# Side-chain swaps in a nanobody against a Streptomyces cupin protein

## The starting interface

The starting design is a 112-residue nanobody (VHH), modelled against a cupin domain-containing protein from Streptomyces. The target sequence may cover only one domain.

Target: MADAPRTGGAETPGAETPGGAAPGGPVPRLLCDAQRVAVEAPGPAGVLWCLAESGRQLDANVVRIPPEGRIDTHLEPDLDVLLYVVSGDGTVETEQGRQLLAEGGLLWLPRGSRRSVTAGPDGLAYLTVHRRRPGLQIKNRTGS

Starting design: EVQLVESGGGLVQAGGSLRLSCVASGITEGLYYMAWYRQPPGNERDWVATITGGGTLYADSVKGRFTVSRDNAKNTLYLQMNSLEPEDTATYYCWDARHEIWGQGTLVTVSS

Backbone model:
């Protein structure tokens, strides 16, 4: 248990390859169990989990809508979004009509589309994935 | 270090309005996936409203009366509360899901 952070970024001398991963580098890992998050997270609704990895190029979020609740109609102008139903059921309404959402469903929400999401009688939890939103633009800076 | 500071609470008559602010520091990517909660005196903390990437979601008890919004240029999340009722009396907290951090709260008292 000596990975406490006094040594963040410390490297083992003699690593076999130049450019090998530093401590805290790009290591694949399990982030969460989304179904468990959907069940065990406190409270009836709202954002249950967010991807928070430093340097990430994607954002991912788990959201719960309470029974018969609704995320109001909105337009996302910049991001294509994948929405995966983790548990429960509901509907999505778009300009092209209404579609049913059920556990395991994967919904394509392209940028520029208007949509709303209504949970069924047992609520709805879903995962969204999209590219990371850009930060505030400050003249003479890149990223952040 | 991310910090959230709520303000704008106070005493208001039933039927009145207040706007709460939550100023975030240490967040540079904009205010997404954040929420307002409230804790009535002697009760547990209840969810009020959530703002996501583009959409909003409200508890039934506040739908139509409360509006959440964000101003990323000021790093501030707002809760506009209209048609206030005595049952809205509570300490209101801002929550940021990505950093899992709460503010310290601002008290709203609605007199009848």
């Amino acid at each position: 248990m000596a990975d406490a952070p006094r040594t963040g970024g410390a490297e083992t001398p003699g690593a076999e390859t130049p450019g090998g991963a530093a401590p805290g580098g790009p290591v694949p890992r399990l982030l969460c169990d989304a179904q468990r998050v959907a069940v065990e997270a406190p409270g009836p609704a709202g954002v249950l989990w967010c991807l928070a990895e430093s340097g990430r190029q994607l954002d991912a979020n788990v959201v719960r809508i309470p029974p018969e609740g609704r995320i109001d109609t909105h337009l996302e102008p910049d991001l294509d979004v994948l929405l995966y139903v983790v548990s429960g059921d509901g509907t999505v309404e778009t300009e092209q009509g209404r579609q049913l959402l059920a556990e395991g469903g994967l919904l394509w929400l392209p940028r520029g589309s208007r949509r709303s999401v209504t949970a069924g009688p047992d609520g709805l939890a879903y995962l969204t994935v999209h590219r990371r939103r850009p930060g505030l633009q400050i003249k003479n800076r890149t990223g952040s | 270090e991310v910090q959230l500071v709520e303000s704008g609470g106070g005493l208001v008559q039933a039927g009145g309005s207040l706007r709460l602010s939550c100023v975030a520091s240490g967040i540079t990517e904009g205010l997404y996936y954040m929420a307002w909660y409230r804790q009535p005196p002697g009760n547990e903390r209840d969810w009020v409203a959530t703002i996501t990437g583009g959409g909003t979601l409200y508890a039934d008890s506040v739908k139509g009366r409360f509006t959440v919004s964000r101003d990323n240029a000021k790093n501030t999340l707002y809760l506009q509360m209209n048609s206030l009722e005595p049952e809205d009396t509570a300490t209101y907290y801002c929550w940021d899901a990505r950093h899992e951090i709460w503010g310290q709260g601002t008290l709203v008292t609605v007199s009848s």

Numbering is sequential along each chain rather than by an antibody scheme. All structures and outcomes are computed, with binding predicted from a model's assessment of the interface and never measured.

All three binding loops meet the target. CDR1 reaches target Val47, Asn61, Arg133 and Leu136. CDR2 lies along target Gly46, Ile65, Ile71 and Asp72, while CDR3 faces target Val47, Cys50, Arg56 and Asp59. The binder's framework Trp47 rests on target Ala45. Each trial makes one swap in the baseline, the best design so far.

## CDR3 near target Asp59

Trial 1 is R98F. Binder Arg98 forms a salt bridge with target Asp59, hydrogen-bonds to the Leu51 backbone, and lies against Cys50, Ala52 and the like-charged Arg56. Predicted binding is far weaker, and the variant cannot be placed reliably. Phenylalanine offers bulk but neither polar interaction, which may explain the loss.

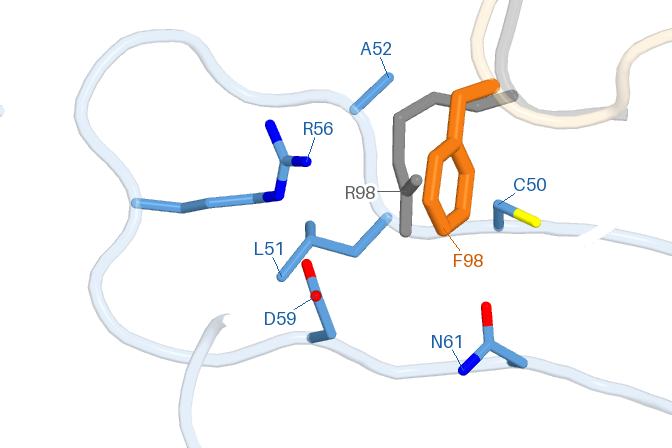
R98F laid onto the earlier pose near target Leu51, Arg56 and Asp59, with the old side chain gray, the new one orange and target residues blue. The close-ups each come from a single predicted structure, whose polar contacts are dashed; the discussion ignores those that don't recur across predictions.

Trial 2, R98G, removes the same side chain from beside target Asp59. Computed binding goes down sharply, again with an uncertain pose. Since both a ring and an empty position fare poorly, arginine's charge and reach probably matter. The starting design remains the baseline.

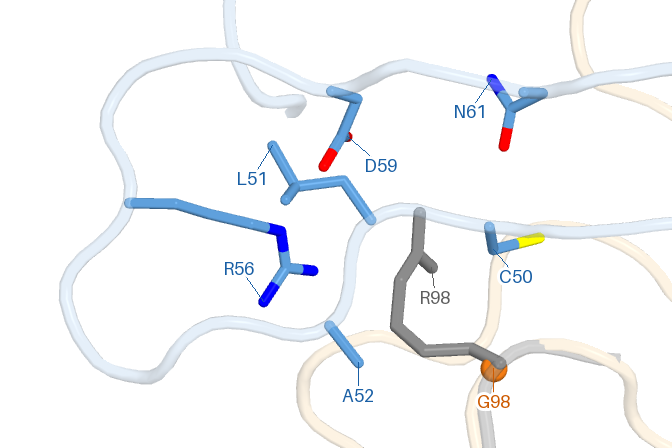
R98G laid onto the earlier pose, with target Cys50, Leu51 and Asp59.

## The CDR2 glycines and neighboring Tyr33

Trial 3 makes G53A, where the binder's glycine only grazes target Glu76 and Arg133. The variant scores far below the baseline and has no dependable pose. Such light contacts do not explain this, though the loop may need a backbone shape that glycine adopts most easily.

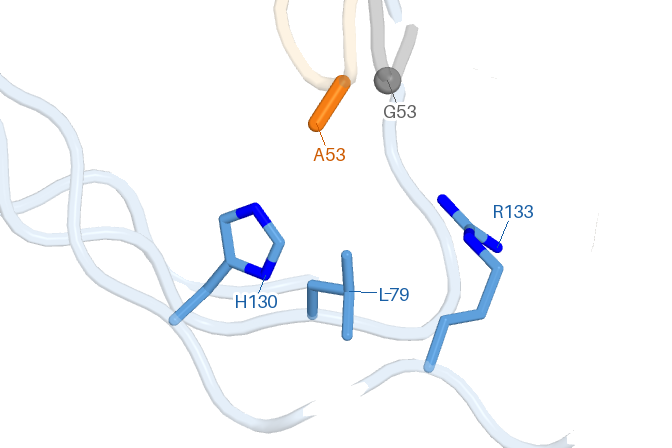
G53A with target Leu79, His130 and Arg133.

Trial 4 swaps the next glycine, G54E, which lightly brushes target His74 and Arg133. Predicted affinity is higher, and this becomes the baseline. Glu54 makes a backbone hydrogen bond to target His74, hydrogen-bonds to Tyr126, and sits against Tyr126 and Thr128. Binder Thr52 now reaches target Val63, while binder Thr56 loses its backbone bond to Asp72 and Leu57 leaves Pro66 and Arg70. The new polar contacts and packing apparently outweigh those losses.

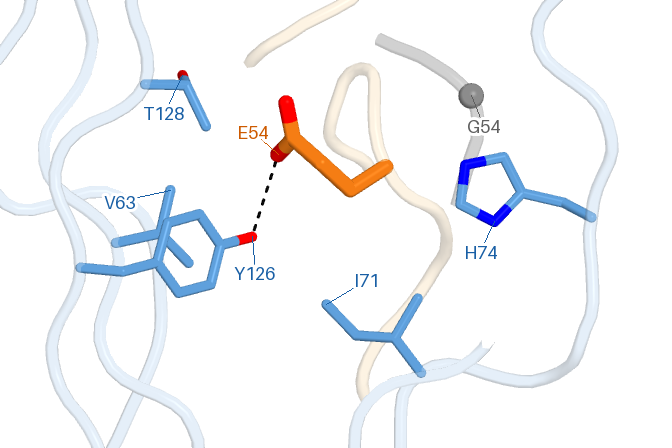
G54E with target His74, Tyr126 and Thr128.

Trial 5 moves to CDR1 with Y33F. Binder Tyr33 lies against target Val47, Cys50, Asn61 and Val63, and hydrogen-bonds to Asn61. Computed binding goes down. Phenylalanine keeps most of the packing but loses Val63 and the hydrogen bond, suggesting that the hydroxyl contributes beyond the ring.

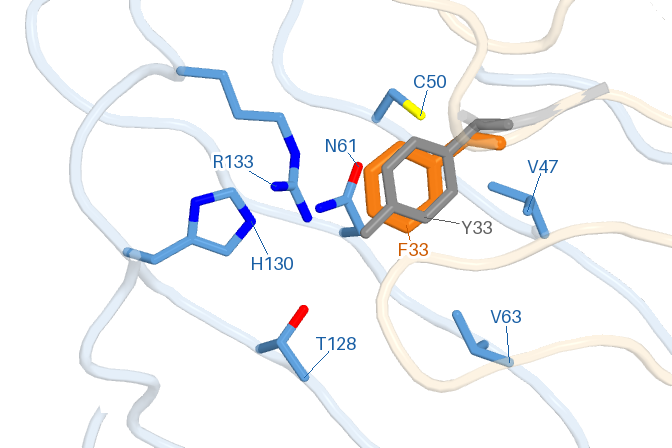
Y33F with target Val47, Cys50, Asn61 and Val63.

Trial 6, E54F, replaces the glutamate that contacts target His74, Tyr126 and Thr128. Predicted binding is weaker. The ring settles on target Val81 and His130 instead. Binder Gly53 gains a backbone hydrogen bond to target Arg133, but binder Glu29 loses a salt bridge with Arg56. The new packing seems not to repay the lost polar contacts.

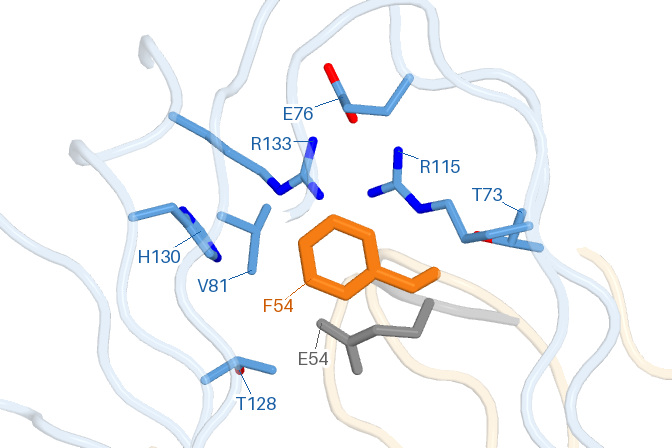
E54F with target Val81, Thr128, His130 and Arg133.

Trial 7 introduces G55F at a binder glycine that just skims target Ile71. Predicted affinity is much lower, and no trustworthy pose emerges. A large side chain may crowd the loop or disturb its turn.

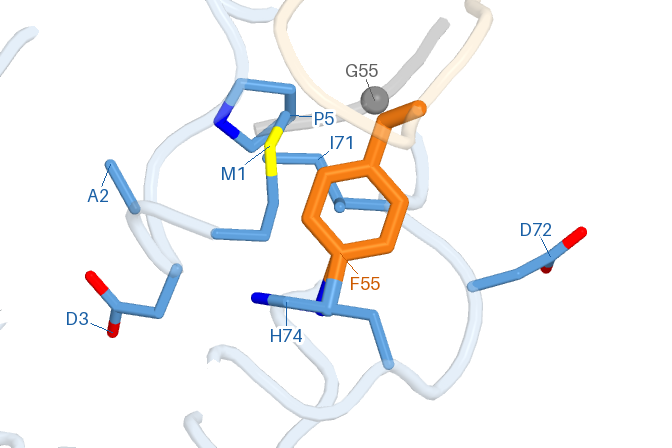
G55F with target Ile71, Asp72 and His74.

In trial 8, E54K reverses the binder's charge beside target His74 and Tyr126. The design scores far below the baseline, with its placement unresolved. Lysine cannot accept hydrogen bonds as glutamate does, and its positive charge may be unwelcome here.

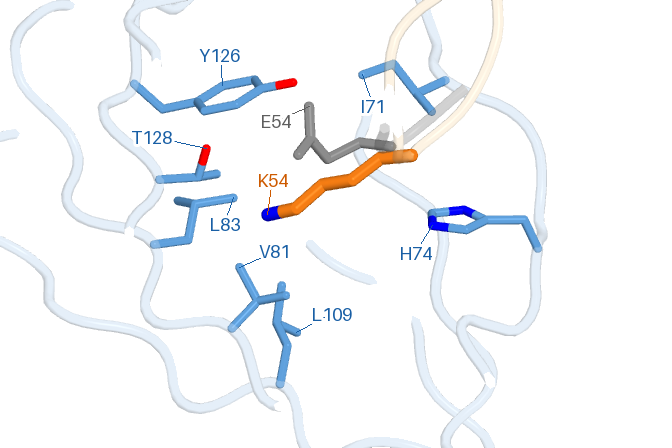
E54K laid onto the earlier pose, with target His74, Tyr126 and Thr128.

Trial 9 is L57W, at a CDR2 leucine resting on target Ile65 and Ile71. Computed binding falls steeply, and the pose is uncertain. Tryptophan is also hydrophobic, so its size and shape are the likely obstacle. The G54E design remains the baseline.

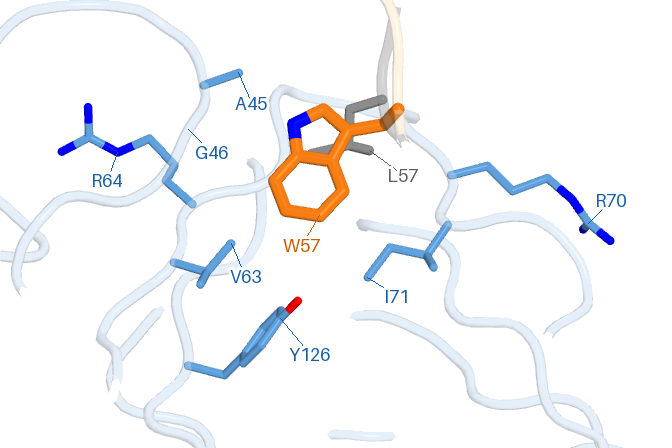
L57W with target Val63, Arg70 and Ile71.

## CDR1 and CDR3

Trial 10 makes T28L in CDR1, where the binder's threonine forms a backbone-to-backbone hydrogen bond with target Leu136. Predicted binding is essentially unchanged, and the swap is not kept. Leucine retains the bond, as expected for a contact that does not use the side chain.

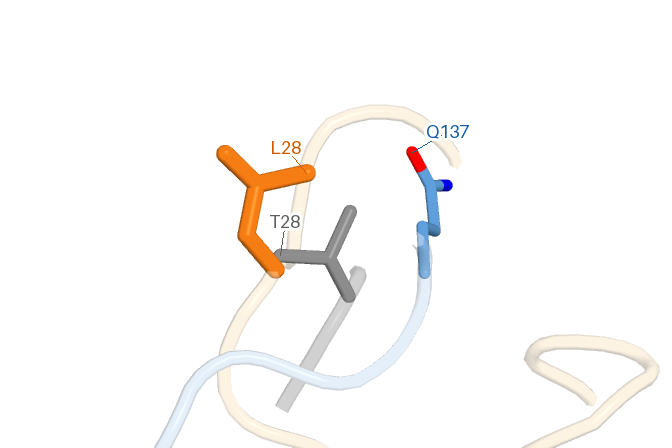
T28L beside target Gln137.

Trial 11 repeats R98G, now on the G54E baseline, where binder Arg98 has its earlier contacts plus a hydrogen bond to target Asn61. Predicted affinity is again far lower. Glycine makes only glancing contact with target Cys50 and Ala52, and binder Glu54 loses its packing on Tyr126. The CDR2 gain apparently cannot replace the arginine's polar network.

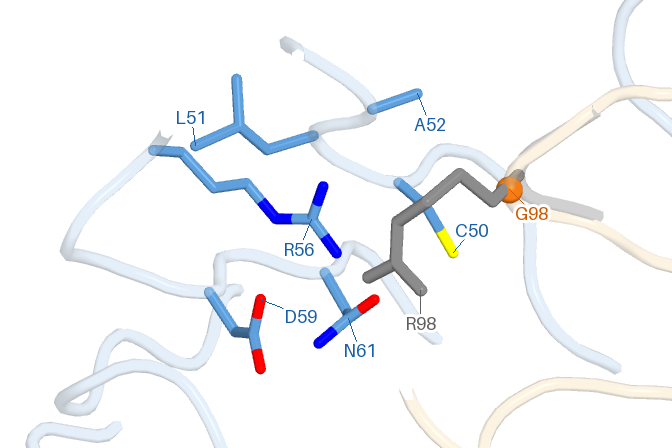
R98G with target Cys50, Ala52, Asp59 and Asn61.

Trial 12, Y32K, replaces a CDR1 ring that lies against target Arg133. Computed binding goes down substantially. Lysine forms a salt bridge with target Glu76, but also brings positive charge close to Arg133. Repulsion and the lost aromatic packing probably cost more than the bridge returns.

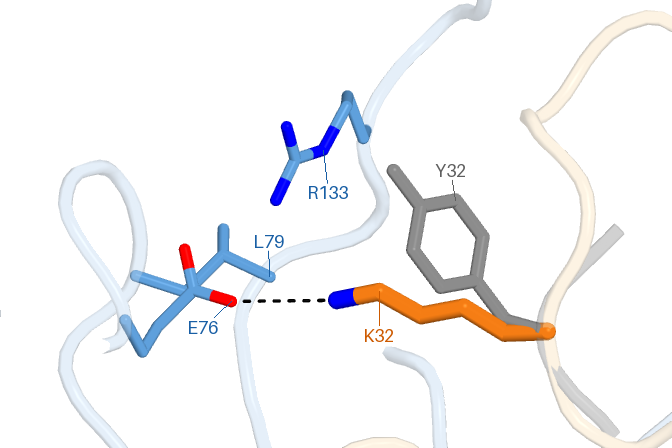
Y32K with target Glu76, Leu79 and Arg133.

Trial 13 tests Y33R at the tyrosine that covers target Val47, Cys50 and Val63 and bonds to Asn61. The variant scores far below the baseline. Arginine keeps the Asn61 hydrogen bond and pairs with target Asp59, but sits near the positive Arg56. Binder Glu29 and Arg98 lose their salt bridge and packing, respectively, with Arg56, and binder Thr52 shifts from target Val63 to Val47. Together with Y33F, this suggests a need for both an uncharged ring and a hydrogen-bonding tip.

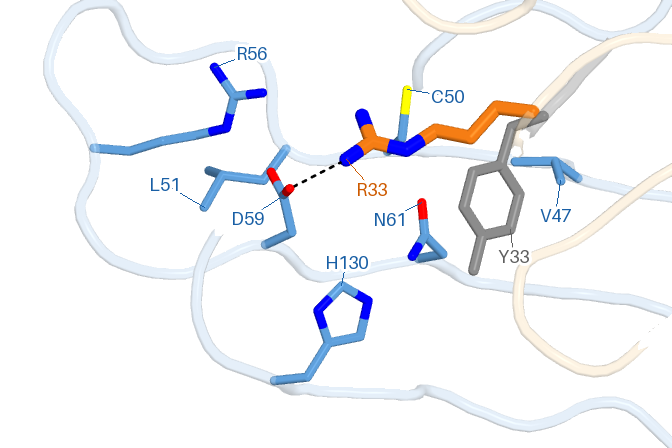
Y33R with target Val47, Arg56, Asp59 and Asn61.

## CDR2 along target Ile71

Trial 14, L57K, puts a charge where the binder's leucine meets target Ile65 and Ile71. Predicted binding is much weaker. The nanobody adopts a different pose, with lysine against target Pro44. Taken with L57W, this implies that the isoleucines suit a medium-sized nonpolar partner.

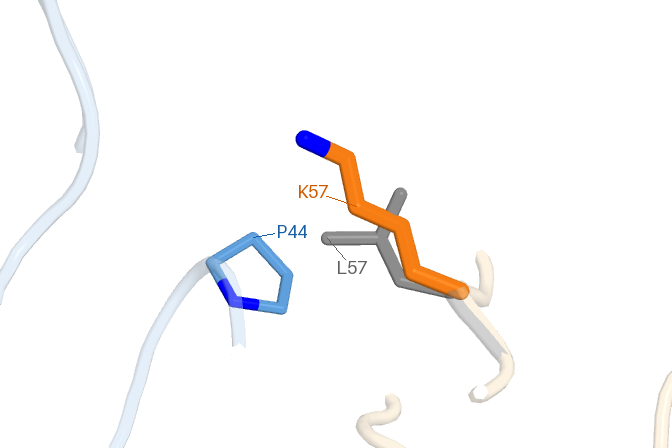
L57K beside target Pro44, with the old binder laid onto the new pose.

Trial 15 is G55R, at the glycine in faint contact with target Ile71. Predicted affinity is lower. Arginine hydrogen-bonds to the backbone of target Pro67, but in an altered pose. As with phenylalanine, the original arrangement may have little room for a large side chain.

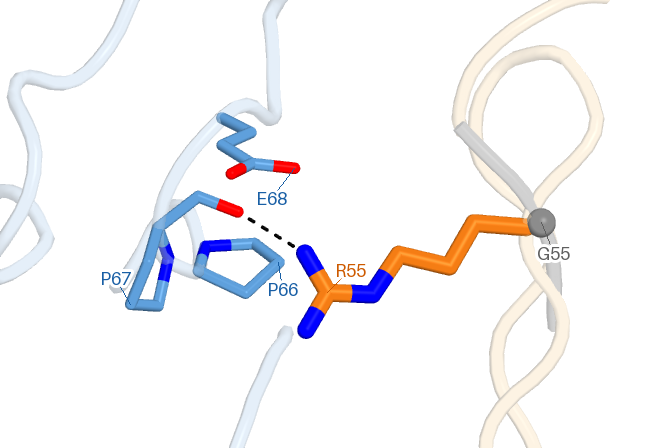
G55R with target Pro66, Pro67 and Glu68, the old binder laid onto the new pose.

Trial 16 makes T52L, where the binder's threonine touches target Val63. Computed binding goes up, and the swap joins G54E in the baseline. Leucine spans target Val47, Val63 and Ile71, probably filling this hydrophobic patch better than a short polar side chain. Binder Tyr33 gains a hydrogen bond to target His130 and leaves Cys50. Binder Glu54 trades its Tyr126 contacts for packing on His74 and Leu75, so the benefit may partly reflect this rearrangement.

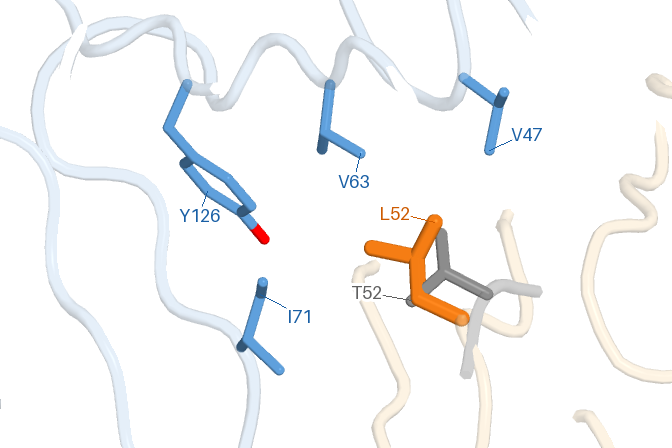
T52L with target Val47, Val63, Ile71 and Tyr126.

Trial 17 is E54Y. Binder Glu54 now lies along target His74, Leu75, Glu76 and Pro77, close to the like charge of Glu76. The variant scores about level with the baseline and is not kept. Tyrosine rests on His74, Glu76 and Pro77, and relief of repulsion may offset the lost Leu75 contact. Glutamate's charge thus seems dispensable once Leu52 is present.

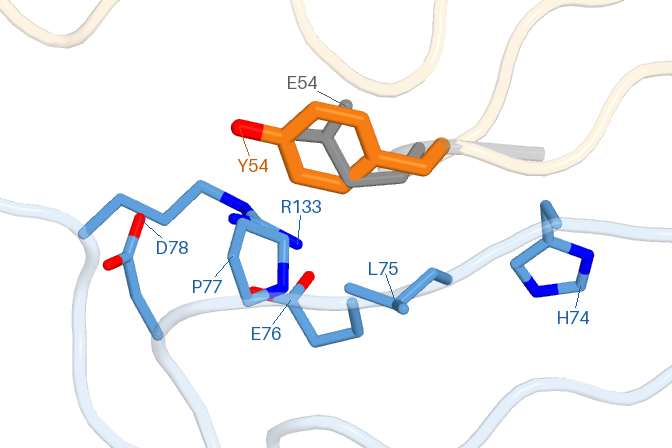
E54Y with target His74, Leu75, Glu76 and Pro77.

## The resulting interface

The best design is G54E + T52L. Its predicted binding is far stronger than that of the starting design, and its interface is modelled with confidence.

Final design: EVQLVESGGGLVQAGGSLRLSCVASGITEGLYYMAWYRQPPGNERDWVATILGEGTLYADSVKGRFTVSRDNAKNTLYLQMNSLEPEDTATYYCWDARHEIWGQGTLVTVSS

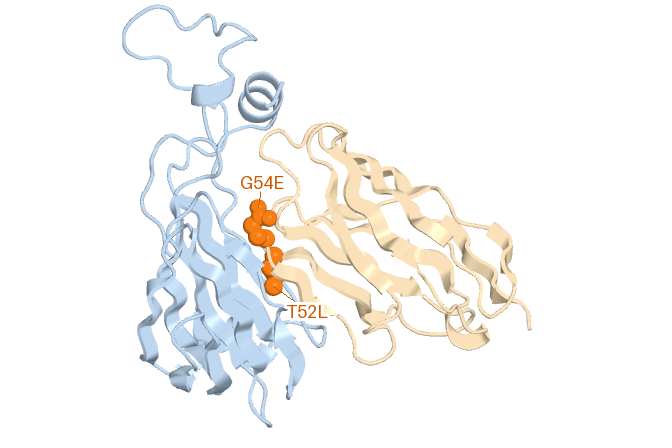
The final complex, with the target pale blue, the binder pale orange and the side chains that differ from the start as orange spheres.

The predictions favor a binder with medium-sized aliphatic side chains at 52 and 57, covering target Val47, Val63, Ile65 and Ile71. They favor arginine at 98 to engage target Asp59 and the Leu51 backbone, and tyrosine at 32 against target Arg133. Position 33 prefers tyrosine too, which in the final model lies on target Val47 and Asn61 and hydrogen-bonds to His130 and Arg133.

At binder position 54, glutamate is favored over glycine, phenylalanine and lysine, and tyrosine matches it in the Leu52 background. Position 28 contributes through its backbone and tolerates leucine. Binder Glu29 forms salt bridges with target Arg56 and Arg132, although no swap tests it.

The predictions argue against replacing the binder's glycines at 53 and 55, putting tryptophan at 57, or adding positive charge at 32, 33, 54 or 57, even where a new salt bridge can form.